Fitting a nanobody to the helices of a CopG family protein

The site in question mixes two kinds of chemistry. Leucine, isoleucine and methionine side chains lie on helices among acidic and basic residues, so a binder has to cover the greasy patches while leaving the neighboring charges with partners or with water. The target was a ribbon-helix-helix protein of the CopG family from Corynebacterium, and the binder was a 123-residue nanobody.

Target sequence: MSSMRRPTKSKPITSAAQSMQRVPKQEVQLNVRITPEMKRDLRRLAADQDTTVTEILTELIRKHLANNLSN

Starting nanobody: QVQLVESGGGLAKPGGSLRLSCVATGTSRSIISMGWYRQAPGKDRELVAEIILRSTINYADSVKGRFTISRDDAKNAVYLQMSDLKSEDTAVYYCNIDELRRRSGRLKIYDYWGQGTRVTVSS

Here is the predicted structure of the unmutated complex.
């Protein structure tokens, strides 16, 4: 499906320059509900590995999507 | 580097019991999940039981109530207590571990598999 449907008057020509400049990724909230036990376990793993729950979940999600999507 | 050593397989009669053990070496405290899969001749490998993180446990419907998974964090070991064994439990059982590891500043998940231990249930 070829989509480029930006019918507004925005300036699309800067997208190539943004790619070459390595545009920083934006983060947004994802609100979910999980069991208290899973939350505790994630916090413990993050502390043990000197990282954050966000970073752990990001890698879990990335791996799942990579394994289960065409790309 | 990480090695999984399975043991405890063998021959059992229907209704009998076996306990599988899997000990991980070369790993750290960063294990995300530990589990057991099995593969019968001519069939696809299937999940039997898993522990995700420390306390989330899942079982295949076919073994629920008969098999119990547990882990020993001090030994980096996972166990499968199999009770009320049936002929359809005959398979090679594989230990699986997912480990969180930082590589080149980036956090990644790596999975490891044991060599398999054979369980045969026959009269």
């Amino acid at each position: 499906m070829s989509s480029m449907r930006r019918p507004t008057k925005s300036k699309p020509i800067t997208s190539a320059a943004q790619s070459m400049q390595r545009v920083p990724k934006q983060e947004v909230q994802l609100n979910v509900r999980i069991t208290p036990e899973m939350k505790r376990d994630l916090r413990r793993l993050a502390a043990d590995q000197d990282t954050t729950v966000t970073e752990i979940l990001t890698e879990l999600i990335r791996k799942h999507l990579a394994n289960n999507l065409s790309n | 580097q990480v090695q999984l050593v399975e043991s405890g397989g063998g021959l059992a009669k229907p209704g009998g019991s076996l306990r599988l053990s899997c000990v991980a070496t070369g790993t750290s405290r960063s294990i995300i999940s530990m589990g057991w899969y099995r593969q019968a001749p001519g069939k696809d490998r299937e999940l039997v039981a898993e522990i995700i993180l420390r306390s989330t446990i899942n079982y295949a419907d076919s073994v629920k109530g008969r098999f119990t998974i547990s882990r020993d964090d001090a030994k980096n070991a996972v166990y499968l207590q199999m009770s009320d064994l049936k002929s359809e439990d005959t398979a090679v059982y594989y230990c699986n571990i997912d480990e969180l590891r930082r590589r080149s500043g980036r956090l990644k998940i790596y999975d490891y598999w044991g060599q398999g231990t054979r369980v045969t249930v026959s009269s």

Every structure here was predicted and every outcome inferred from those models, with nothing measured. Numbering runs sequentially along each chain and follows no antibody scheme. Edits were always to the binder, and each design was built on and compared with the best so far, called the reference.

The first design made L100Y, L107I and I109M in CDR3. L100 had packed on the target's L45 and I56, L107 on its E55 and I56, and I109 on its E59, L60 and K63. With these edits, predicted binding went down. No reliable pose emerged, so the loss could not be traced to one residue, though the three aliphatic side chains may have depended on a close fit.

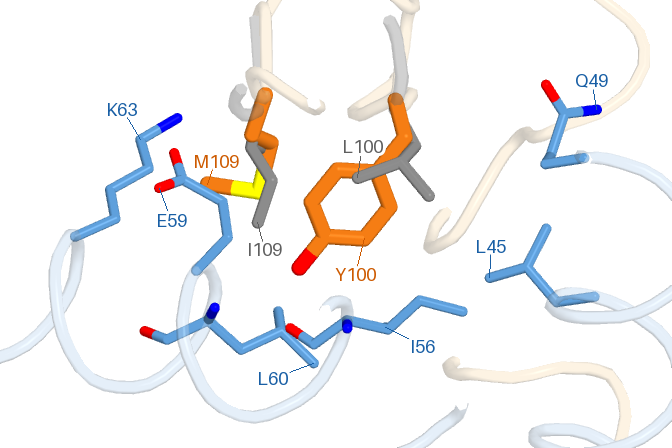
L100Y and I109M overlaid on the reference pose by target L45, I56, E59 and L60, with old side chains gray, new ones orange and target residues blue. These views use one predicted model apiece and draw its polar contacts as dashes; the text goes by what most predictions agree on, which may be fewer bonds.

The second design combined I32R in CDR1 with R102H and R106D in CDR3. I32 had rested on the target's L60, R102 had formed a salt bridge with its E55, and R106 had sat near its like-charged R62. Together, the edits appeared to disfavor predicted binding strongly. The model could not place the binder with confidence. An arginine against a leucine was one plausible cost.

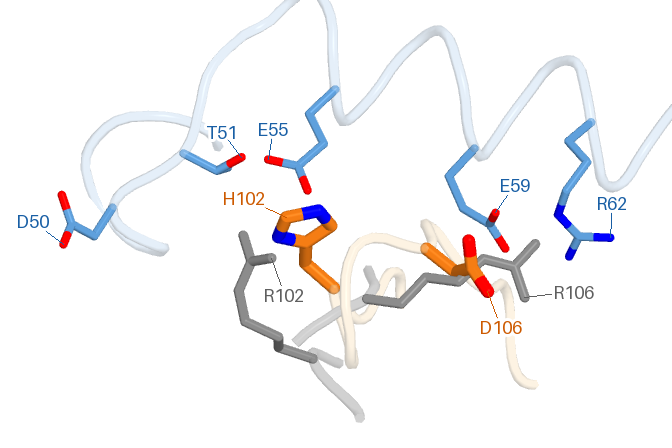
R102H and R106D overlaid on the reference pose near target E55, E59 and R62.

Next came I31F, at a CDR1 position with no steady target contact. In silico, it raised affinity, and this design became the reference. The phenylalanine only grazed the target's L45, and binder I32 lost its contact with target L60, so the contacts did not explain the gain.

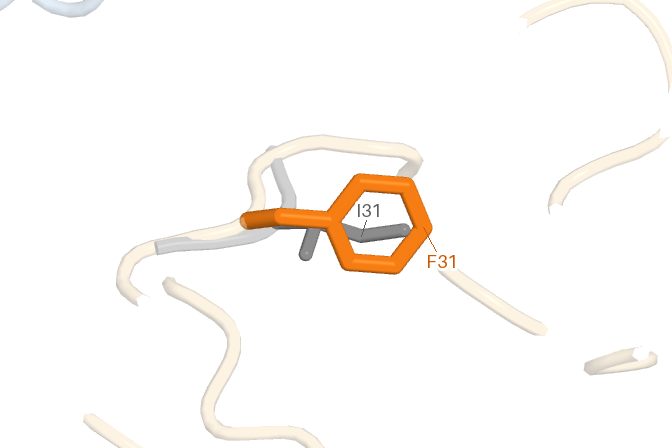
I31F, with no target residue close enough to be drawn.

The fourth design made L53R and S55N in CDR2 and L107R in CDR3. L53 had packed on the target's D41 and L42, S55 had hydrogen-bonded to its R40 and D41, and L107 had lain on its T51, E55 and I56. In this variant, the modelled association was far weaker than in the reference. There was no dependable pose. Both arginines replaced leucines that covered nonpolar surface, which the nearby acids probably could not make up for.

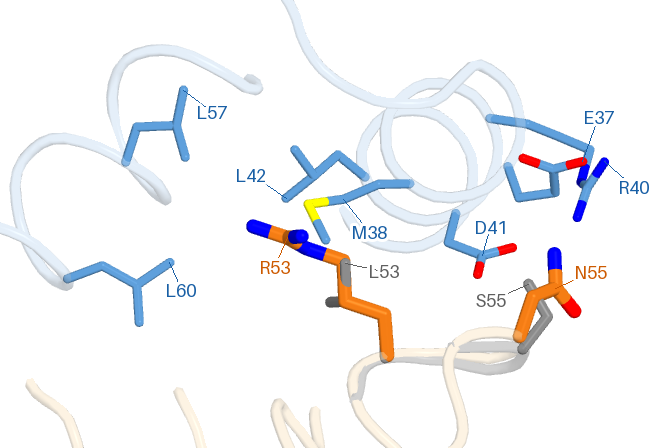
L53R and S55N overlaid on the reference pose near target M38, R40, D41 and L42.

The fifth joined T56L in CDR2 to K108Y and D111Y in CDR3. T56 had packed on the target's M38, K108 had been near its R62, and D111 had brushed its K63. Making these edits sent predicted binding sharply down. L56 still met M38, Y108 skimmed target E59 and R62, and Y111 packed on target R6 and K63. Binder I32 regained target L60, but binder R54 and I109 lost packing on target D41 and L60, respectively. The added bulk may have unsettled the fit.

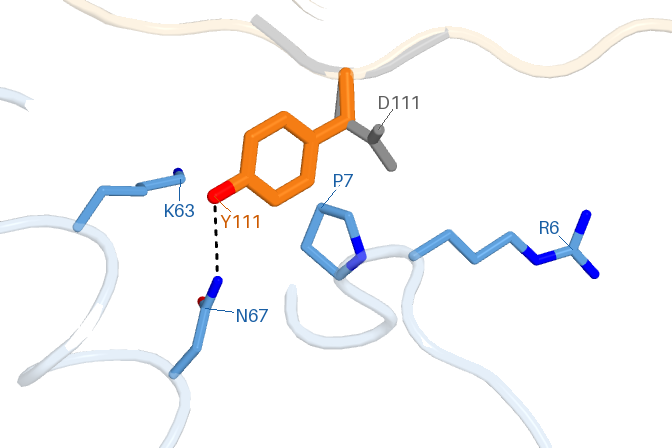
D111Y near target R6, P7, K63 and N67, with the old binder overlaid on the new pose.

The sixth made S33Y in CDR1, R54L in CDR2 and R101K in CDR3. Neither S33 nor R101 had a steady contact, while R54 had packed on the target's D41 and R44, positive charge beside positive charge. As a set, the edits appeared to favor binding in the model, and all three entered the reference. L54 kept the backbone hydrogen bond to D41 and extended the packing to target L45. Y33 made no steady contact, and K101 just reached target Q49. Binder I32 and L53 also gained packing, though L100 left target L45. Trading repulsion for hydrophobic contact was a likely contribution, but R54L was not tested alone.

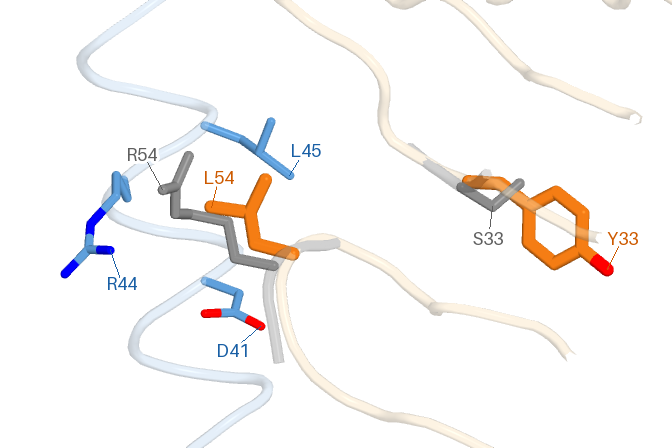
R54L and S33Y, with target D41, R44 and L45.

The seventh made S30V and F31E in CDR1 and I109L in CDR3. S30 had hydrogen-bonded to the target's Q49, F31 had grazed its L45, and I109 had spanned its E59, L60 and K63. The computed affinity fell. Valine still packed on Q49 but had no hydroxyl to bond with, and E31 made no steady contact. L109 kept its packing and added a backbone hydrogen bond to K63, which made CDR1 the likelier source of the loss.

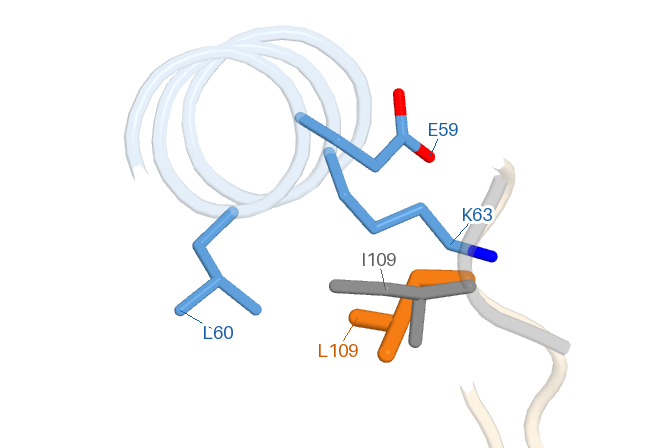
I109L against target E59, L60 and K63.

The eighth carried only S55R, replacing the CDR2 serine that hydrogen-bonded to the target's R40 and D41. Its predicted hold on the target was weaker than the reference's. The arginine formed a salt bridge with D41 and kept the backbone hydrogen bond, but it also brought its charge close to R40. A small neutral hydroxyl, able to serve both an acid and a base, seemed the better match.

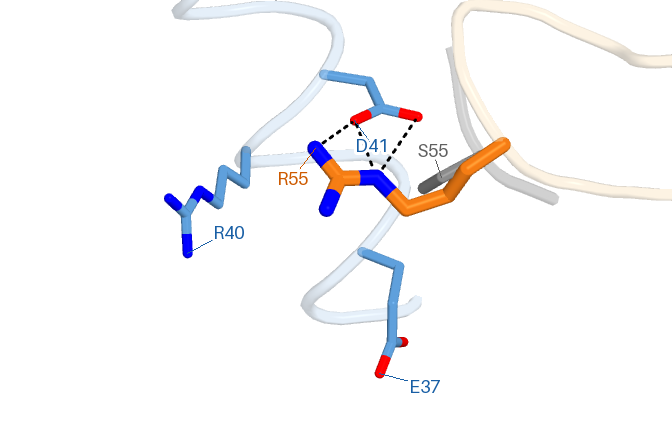
S55R beside target E37, R40 and D41.

The ninth made F31G, L54A and D98N, one in each CDR. F31 had lightly touched the target's L45, L54 had covered its D41, R44 and L45, and D98 had brushed its K63. With these edits, modelled binding dropped. G31 and N98 had no steady contacts, and A54 reached only D41. Binder L53 lost target L45 while L100 picked it up. Thinner coverage of that helix may have been the cost.

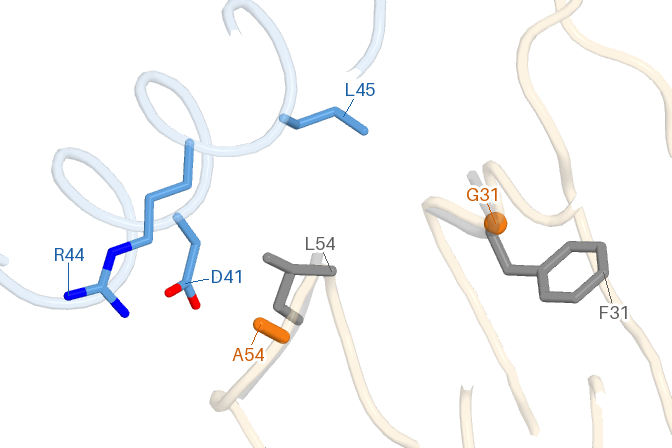
L54A and F31G, with target D41, R44 and L45.

The tenth was D98Y, at the CDR3 aspartate that lay just within reach of the target's K63. Taken on its own, it appeared neutral for predicted binding, and the reference stood. The tyrosine packed on K63, as did binder D111, but more contact with a flexible lysine apparently bought little.

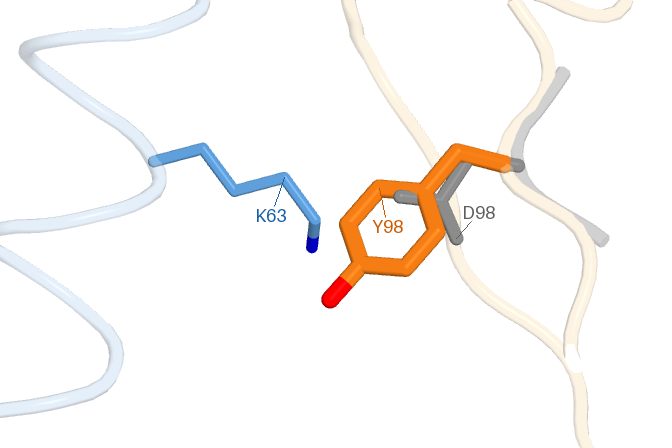
D98Y beside target K63.

The eleventh was L100H in CDR3, where the leucine had packed on the target's Q49 and I56. In silico, affinity was lowered. Histidine kept both contacts and added target L45, yet a polar ring probably suited those aliphatic neighbors less well than leucine had.

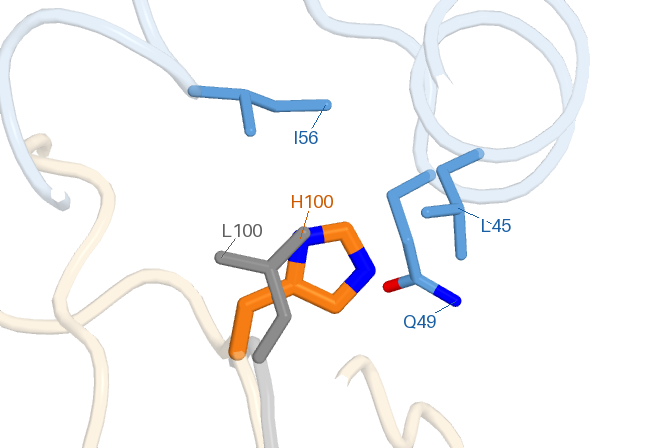
L100H among target L45, Q49 and I56.

The twelfth made S30Y in CDR1 and I52E and L53A in CDR2. S30 had bonded to the target's Q49, I52 had skimmed its D41, and L53 had packed on its M38, D41, L42 and L45. This variant was predicted to bind far more weakly than the reference. Its pose was unresolved. Shortening a well-packed leucine, placing an acid near D41 and enlarging the serine could each have contributed.

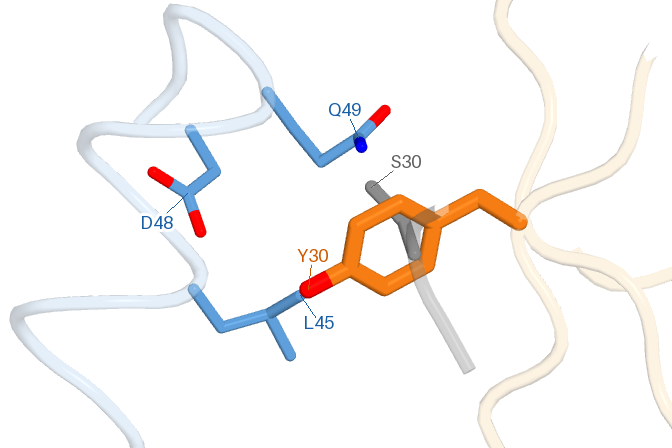
S30Y near target L45, D48 and Q49.

The thirteenth made I32M in CDR1 and D98H and R102N in CDR3. I32 had packed on the target's L45 and L60, D98 had brushed its K63, and R102 had hydrogen-bonded to its T51 and paired with its E55. With these edits, predicted binding went up, and the design became the reference. M32 kept both leucine contacts, and H98 had no steady partner. N102 gave up the salt bridge but hydrogen-bonded to the backbone of target Q49 and D50. Binder L100 regained target L45, and the backbone bond of I109 moved from target E59 to K63. A short amide fitting the target's loop was a plausible explanation, although no edit was isolated.

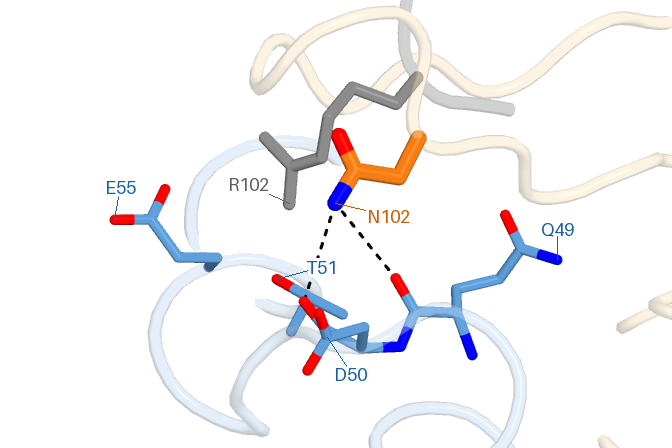
R102N near target Q49, D50, T51 and E55.

The fourteenth was L107G, removing the CDR3 side chain that lay on the target's T51, E55 and I56. By itself, it appeared to disfavor binding in the model. Glycine lost I56 and made only glancing contacts, while binder S30 and N102 loosened their grip on target Q49. New polar bonds from binder K108 and I109 to target E59 seemingly could not replace the leucine's packing.

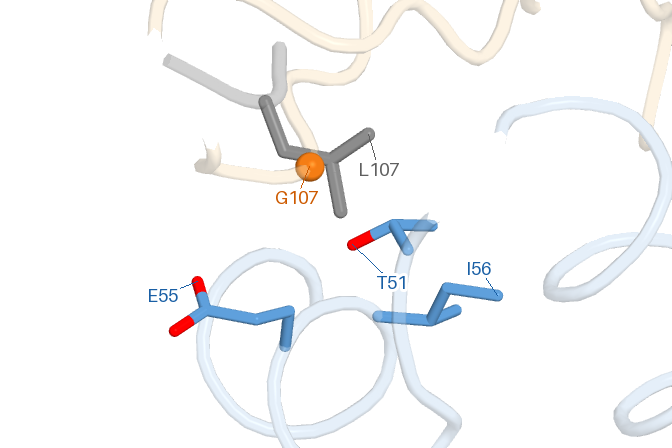
L107G with target T51, E55 and I56.

The fifteenth made F31W in CDR1 and L107R and I109N in CDR3. F31 had grazed the target's L45, L107 had covered its T51, E55 and I56, and I109 its E59, L60 and K63. The calculated affinity fell steeply, and the pose shifted. W31 remained peripheral, R107 bonded to the backbone of target Q49, and N109 to target E55 and E59. The two polar replacements no longer covered I56 or L60, which probably outweighed their hydrogen bonds.

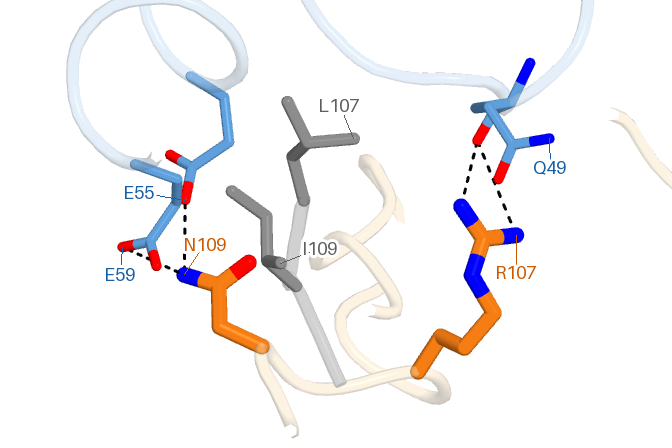
I109N and L107R near target Q49, E55 and E59, with the old binder overlaid on the new pose.

The sixteenth made I52L in CDR2 and L100Q and N102F in CDR3. I52 had skimmed the target's M38 and D41, L100 had packed on its L45, Q49 and I56, and N102 had bonded to its Q49 and D50. Here the predicted association was much weaker than in the reference, with no trustworthy pose. Putting an amide on the hydrophobic patch and a phenyl ring against the loop backbone plausibly mismatched both.

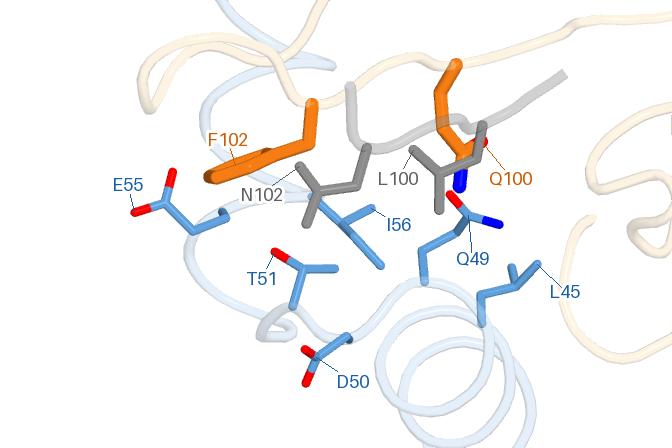
L100Q and N102F overlaid on the reference pose near target L45, Q49, D50 and I56.

The thirteenth design was the best overall, carrying I31F, I32M, S33Y, R54L, D98H, R101K and R102N. It had a confidently modelled interface and was predicted to bind far better than the start.

Final nanobody: QVQLVESGGGLAKPGGSLRLSCVATGTSRSFMYMGWYRQAPGKDRELVAEIILLSTINYADSVKGRFTISRDDAKNAVYLQMSDLKSEDTAVYYCNIHELKNRSGRLKIYDYWGQGTRVTVSS

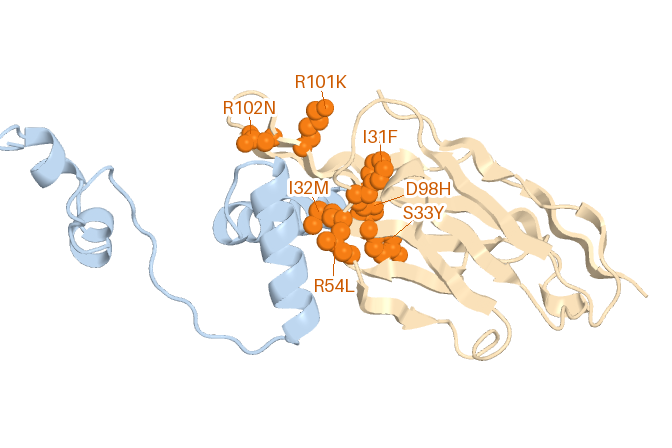
The final complex, with the target pale blue, the binder pale orange and side chains that differ from the start as orange spheres.

The predictions favored nonpolar cover for the target's M38, L42, L45, I56 and L60, supplied by binder M32, L53, L54, L100, L107 and I109. Single edits supported leucine at 100 and 107 most directly, while the other positions were judged in combinations. Phenylalanine was favored over isoleucine at 31, for unclear reasons. Around that core, the models preferred small neutral polar residues on the binder: S30 for target Q49, S55 for target D41 and N102 for the target's loop backbone, with D111 pairing with target K63 at the edge. They argued against shrinking the hydrophobic side chains or making them polar, and against arginine near the target's R40 or R44, even where it offered a salt bridge.